Mutating a minibinder against a tyrosine recombinase domain

The surface this binder covered was rich in arginine and lysine at one end and ran past a histidine-bearing loop to a more hydrophobic patch of helices at the other. It belongs to a Tyr recombinase domain-containing protein from Alphaproteobacteria. All structures and mutation effects here were computed, and none was measured experimentally.

Target sequence: MKAPLLNDTEFDTVFAHIETMKRPAHYRLLLLLCRDLGLRPIELARLESNWFRGGELRIPHGQSKRKRPRSIMVSPAIMEALEAHMQGRTGRVFLNQQGEAMLPSLISDSIRRLFKQAGIQASCYSGRRTLATRLVEKNVNILTIQSILGHSNPMTTLAYCEVTPEMQRAALFG

Starting binder, 79 residues: HLTPEEIEQKLRELAPVVKVILEFNTREKTESYNEYKQAVADGDEEDAAASLEDAELAAGDIDDTIFIAGVQPRVFAQQ

This is the structural model for those sequences.
Amino acid sequence: MKAPLLNDTEFDTVFAHIETMKRPAHYRLLLLLCRDLGLRPIELARLESNWFRGGELRIPHGQSKRKRPRSIMVSPAIMEALEAHMQGRTGRVFLNQQGEAMLPSLISDSIRRLFKQAGIQASCYSGRRTLATRLVEKNVNILTIQSILGHSNPMTTLAYCEVTPEMQRAALFG
Amino acid sequence: HLTPEEIEQKLRELAPVVKVILEFNTREKTESYNEYKQAVADGDEEDAAASLEDAELAAGDIDDTIFIAGVQPRVFAQQ
Repeated sequence: MKAPLLNDTEFDTVFAHIETMKRPAHYRLLLLLCRDLGLRPIELARLESNWFRGGELRIPHGQSKRKRPRSIMVSPAIMEALEAHMQGRTGRVFLNQQGEAMLPSLISDSIRRLFKQAGIQASCYSGRRTLATRLVEKNVNILTIQSILGHSNPMTTLAYCEVTPEMQRAALFG
Repeated sequence: HLTPEEIEQKLRELAPVVKVILEFNTREKTESYNEYKQAVADGDEEDAAASLEDAELAAGDIDDTIFIAGVQPRVFAQQ
């Protein structure tokens, strides 16, 4: 399973290819979430439209006993792509042809096939690793990186350090 | 532009944090997987699913942390 780092030109190539596909709004949102938020396939599969509020995506811990809810700042571009994809619908963001939630494996395969169609060997984890690398290059502290990527952290479980919306905005958008 | 001494200092400051994070998530992974096995033995499908998910998330966090730790020396050396 390969997760190479990708540059902006490679992402632009994939975005251009998406505009030739039958469901461009669907793939545009998927790629933006992968690139800009580094979401894992299981997180993508579980997204609900009402988790996006006020420029923020709040992912509940679901069935997890040990994860805290994850909160990530989202760009206007992601909100615009979400609206274009949902077209007035509410509920589960990514659905299969039968109107059911897509399985994480189908999400992962769809992203890999999308990249392959654009001539690029990559996966959803390529977006996540590229994001992590960019944050390190910006000298973002590791606690903020962990918050953005949704890591469990003893500091947030035992400690009293908070990663604020302002810290995330600076790391992602600054 | 960082000197070699400044790079080493940044890496020393990060190593204890990375170690704490890795030890925490390794323990979380082990504990969650043991809970998964117990839940399967008990026939508790909801708890088994939740526990397996926790183990997989901890494993992913470990992988991400190792990746980040491997990137940091190269990035610091380029500054």

The binder met the target with two helices. Helix 1 laid I21 against target I142 and F24 against the loop from S152 to P154, then surrounded target R66 with polar and acidic side chains. Helix 2 offered a row of carboxylates to target K65, R46, R40 and R128, ending with valines against target V136.

The first design carried E46I/S51N and underperformed the starting binder in silico. On helix 2, E46 had made no lasting target contact and S51 had only grazed target K65. The mutant could not be placed reliably, so the contacts offered no explanation, and neither mutation could be blamed alone.

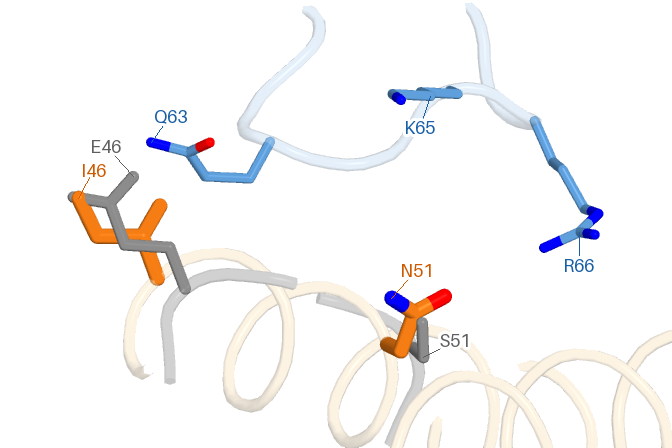
E46I/S51N near target Q63, K65 and R66, with old side chains in gray, new ones in orange and target residues in blue. The close-ups each come from a single predicted structure, whose polar contacts are dashed; the text goes by what most predictions agree on, which may be fewer bonds.

With V20E, predicted affinity rose. The helix 1 valine had hardly reached target P154, whereas glutamate rested against it. The longer side chain probably covered the proline ring better, although binder N25 lost its hydrogen bond to the backbone of target S152. This became the best design so far.

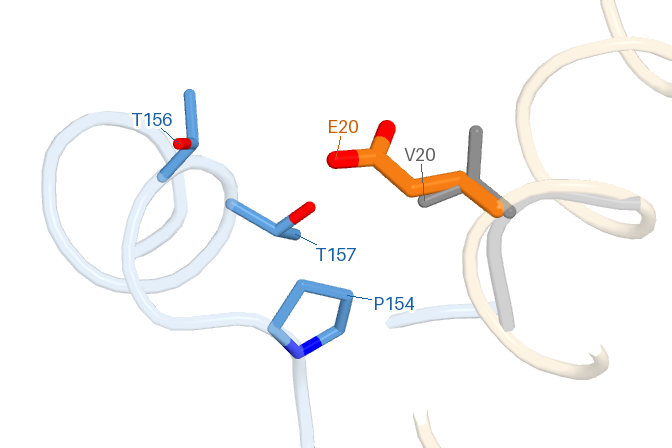
V20E beside target P154, T156 and T157.

D54K lowered predicted affinity and was dropped. The helix 2 aspartate had hydrogen-bonded to target S64 and the K65 backbone while lying against R66. Lysine found no stable partner, and binder E35 and D47 lost their salt bridges to target K65. A positive charge was probably unwelcome beside such a basic loop.

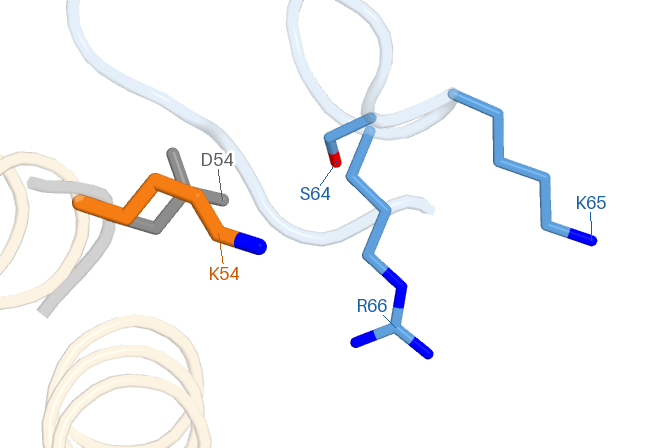
D54K beside target S64, K65 and R66.

F24H left predicted affinity essentially unchanged. Histidine preserved the phenylalanine's packing against target S152, N153 and P154 and added a hydrogen bond to S152. Either flat ring apparently suited this loop, and the best design so far kept F24.

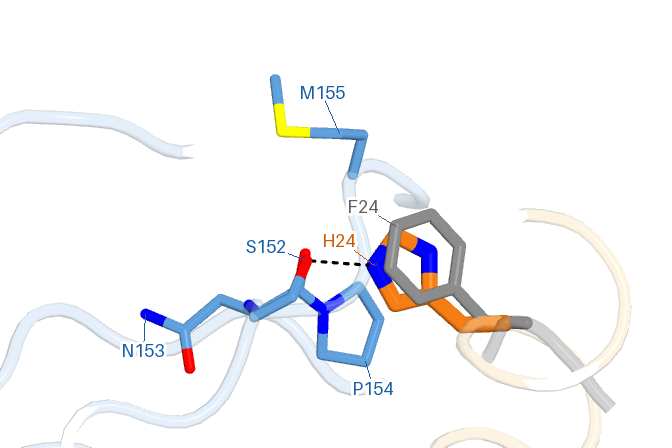
F24H at the target segment from S152 to M155.

Predicted affinity fell sharply with D64N, which was discarded. On helix 2, D64 had formed salt bridges with target R40 and R128, and had both touched and hydrogen-bonded to H151. The mutant gave no trustworthy binding pose. Asparagine is nearly the same size but neutral, which suggested that the charge mattered.

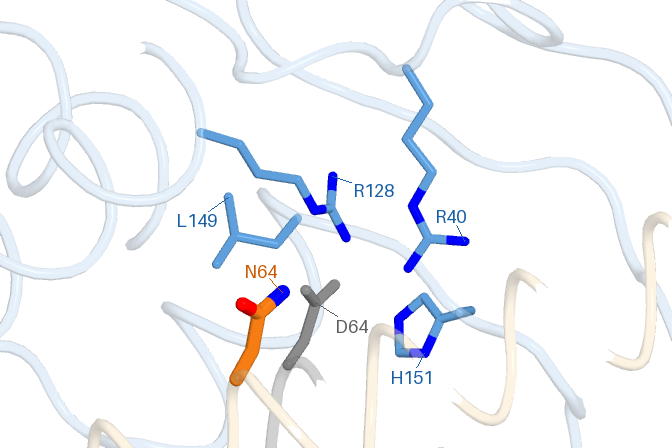
D64N among target R40, R128, L149 and H151.

The N25S design outperformed the best design so far in silico and replaced it. Both side chains at this helix 1 position merely brushed target S152. Elsewhere, binder L57 gained packing against target R40, and binder E35 lost a salt bridge to target K65. These shifts did not clearly explain the gain.

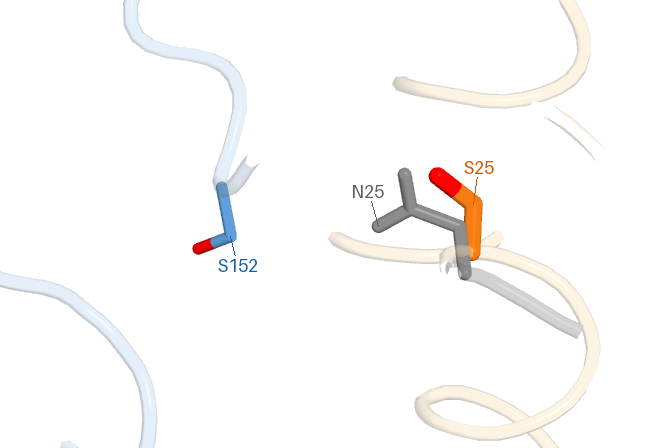
N25S next to target S152.

D61S/T65Q, both on helix 2, caused a large fall in predicted affinity and was not kept. Serine still touched target H151 but lacked the aspartate's salt bridge to R40 and hydrogen bond to the S152 backbone. Glutamine made hydrogen bonds to target Q146 and H151, which threonine had scarcely reached, while binder I21 came away from target I142. Losing the carboxylate was a plausible cause, but neither mutation was tested separately.

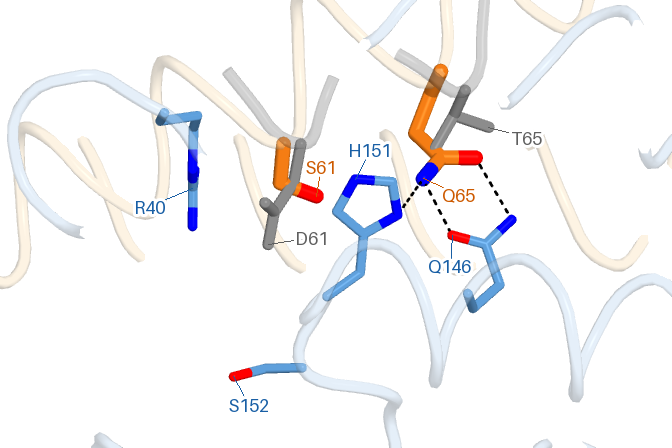
D61S/T65Q with target R40, Q146, H151 and S152.

D47E made no appreciable difference to predicted affinity, so D47 stayed. Both acids formed a salt bridge from helix 2 to target K65, whose flexible side chain could presumably accommodate the extra methylene.

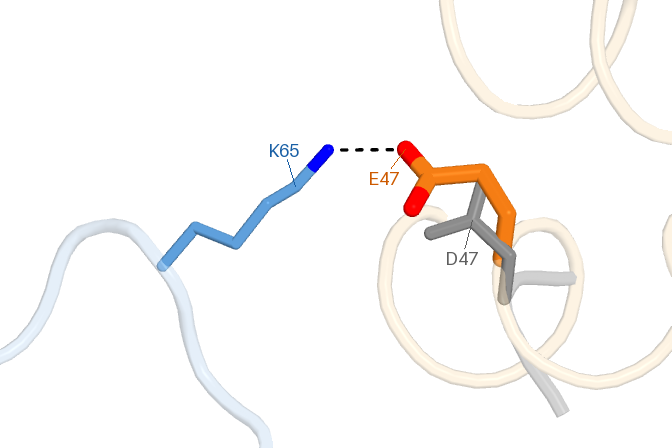
D47E next to target K65.

The D64K design underperformed by a wide margin in silico and was set aside. Lysine replaced the acid that had engaged target R40, R128 and H151, and no dependable pose emerged. Repulsion from the arginines was likely, but given the result with neutral asparagine, losing the carboxylate may have been enough.

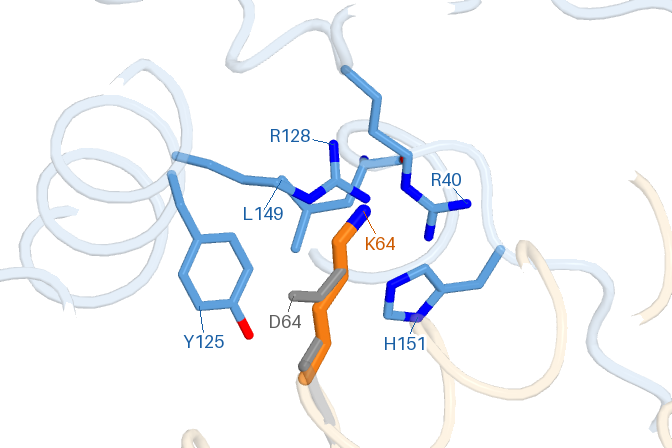
D64K laid onto the earlier design's pose, with target R40, Y125, R128, L149 and H151.

I21Q/F24H raised predicted affinity and was carried forward. I21 had leaned on target I142 and Q146, whereas glutamine hydrogen-bonded to Q146 and the S152 backbone. H24 kept the ring packing and hydrogen-bonded to target S152 and the backbone of S152 and N153. Binder V17 now covered target I142, binder E28 traded its salt bridge with target R66 for a hydrogen bond to S152, and binder D64 lost its bridge to target R40.

Exposed loop backbone offers polar groups that hydrocarbon side chains cannot satisfy, which may explain the gain. Since F24H alone had been neutral in an earlier background, I21Q probably contributed, by itself or together with the histidine.

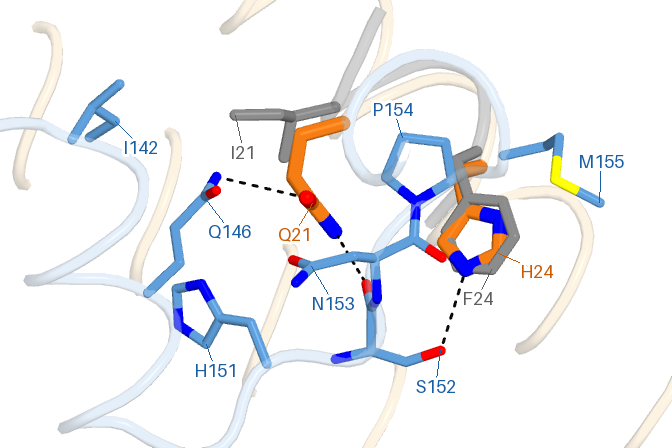
I21Q/F24H with target I142, Q146 and the segment from H151 to M155.

With E35D, predicted affinity fell, and E35 was retained. Both acids formed a salt bridge from helix 1 to target R66, so the contacts did not account for the difference. The shorter aspartate may have reached the arginine with poorer geometry.

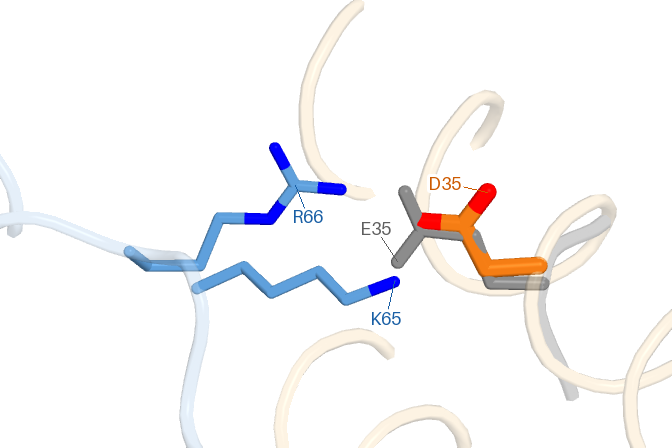
E35D beside target K65 and R66.

K10S underperformed in silico and was left behind. Early in helix 1, lysine had just skimmed target N139, and serine made no persistent contact. Binder I68 lost target A132 and binder Q79 lost its hydrogen bond to the target E137 backbone, while binder V71 and Q72 gained packing. The effect may therefore have been indirect.

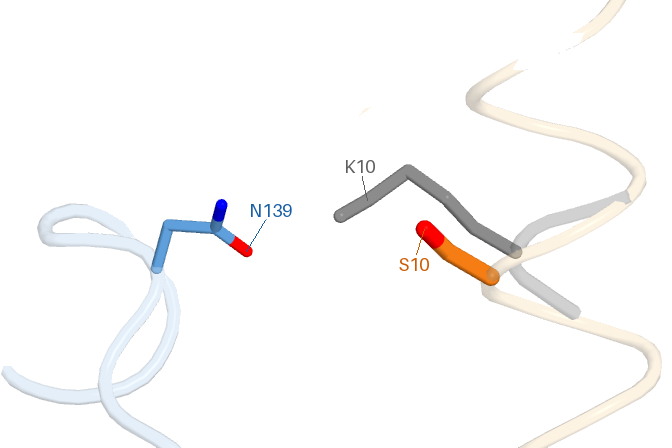
K10S near target N139.

E20P lowered predicted affinity, so the glutamate remained. Proline made only glancing contact with target P154, where glutamate had packed, and binder H24 lost its packing against target S152. Proline also lacks the backbone hydrogen needed within a helix, so both short reach and helix distortion could have contributed.

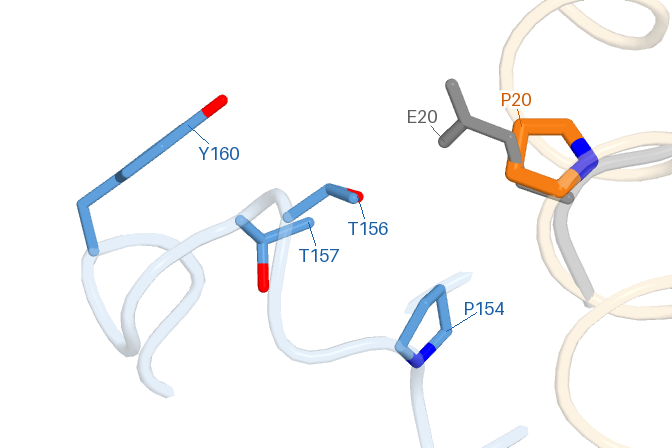
E20P with target P154, T156, T157 and Y160.

Predicted affinity rose with A50S/E53R, which became the best design so far. On helix 2, serine touched target Q63 more lightly than alanine had. E53 had packed against target I42 and R46 and formed a salt bridge with R46. Arginine still lay against R46, now bringing like charges together, and binder L57 gained contact with target E43. Charge pairing did not explain this result. Repacking might have, but neither mutation could be credited alone.

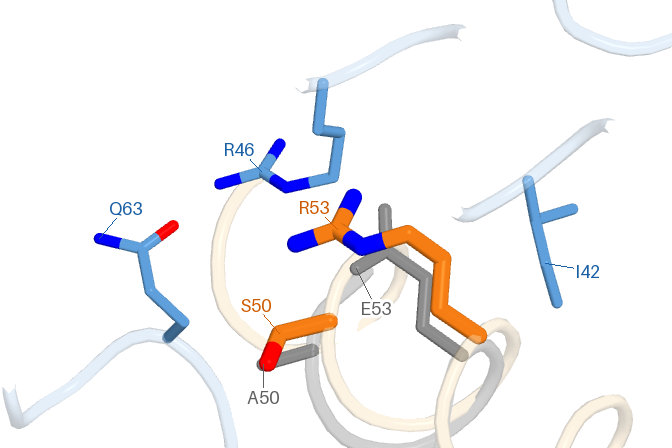
A50S/E53R with target I42, R46 and Q63.

The D54Q design underperformed in silico and was not adopted. Aspartate had hydrogen-bonded to target S64 and rested on R66, whereas glutamine only grazed these and R68. A new salt bridge between binder E28 and target R68 evidently did not compensate. Together with D54K, this suggested a need for a short, acidic side chain, beyond simply avoiding positive charge.

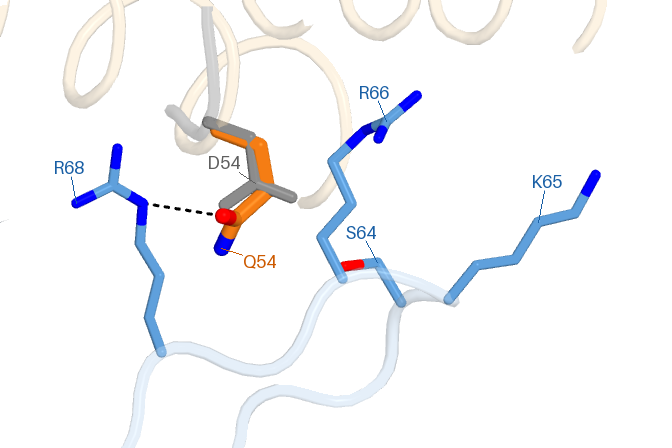
D54Q beside target S64, K65, R66 and R68.

The best design overall carried V20E/I21Q/F24H/N25S/A50S/E53R. It far outperformed the starting binder in silico, and its interface was predicted with confidence.

Final sequence: HLTPEEIEQKLRELAPVVKEQLEHSTREKTESYNEYKQAVADGDEEDAASSLRDAELAAGDIDDTIFIAGVQPRVFAQQ

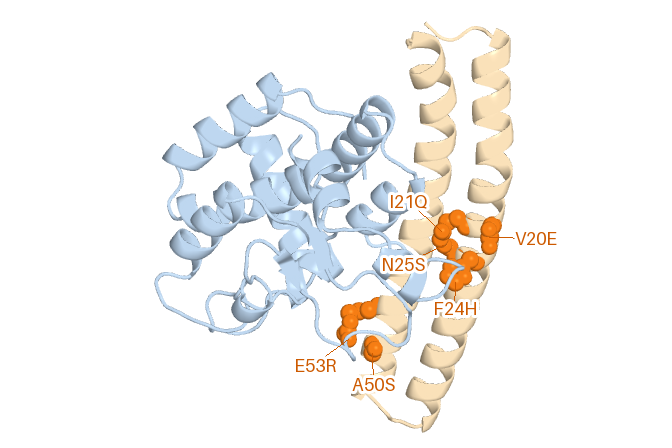
The whole final complex, with the target in pale blue, the binder in pale orange and side chains that differ from the start as orange spheres.

For this target, the predictions favored an acidic core on binder helix 2: D64 against target R128 and H151, D54 against target S64 and R66, and probably D61 against target R40 and R68. On helix 1 they favored E20 reaching target P154, the hydrogen-bonding pair Q21 and H24 along the target S152 loop, a small serine at 25, and glutamate over aspartate at 35. Binder position 47 accepted either acid, and 53 did not need one, at least alongside S50. Hydrophobic binder residues V17, I68, V71 and V75 covered target I142, A132 and V136, though none was mutated. The changes to avoid, by these predictions, were neutralizing or reversing the charge at binder 54 or 64, putting proline at 20, and trimming K10 to serine.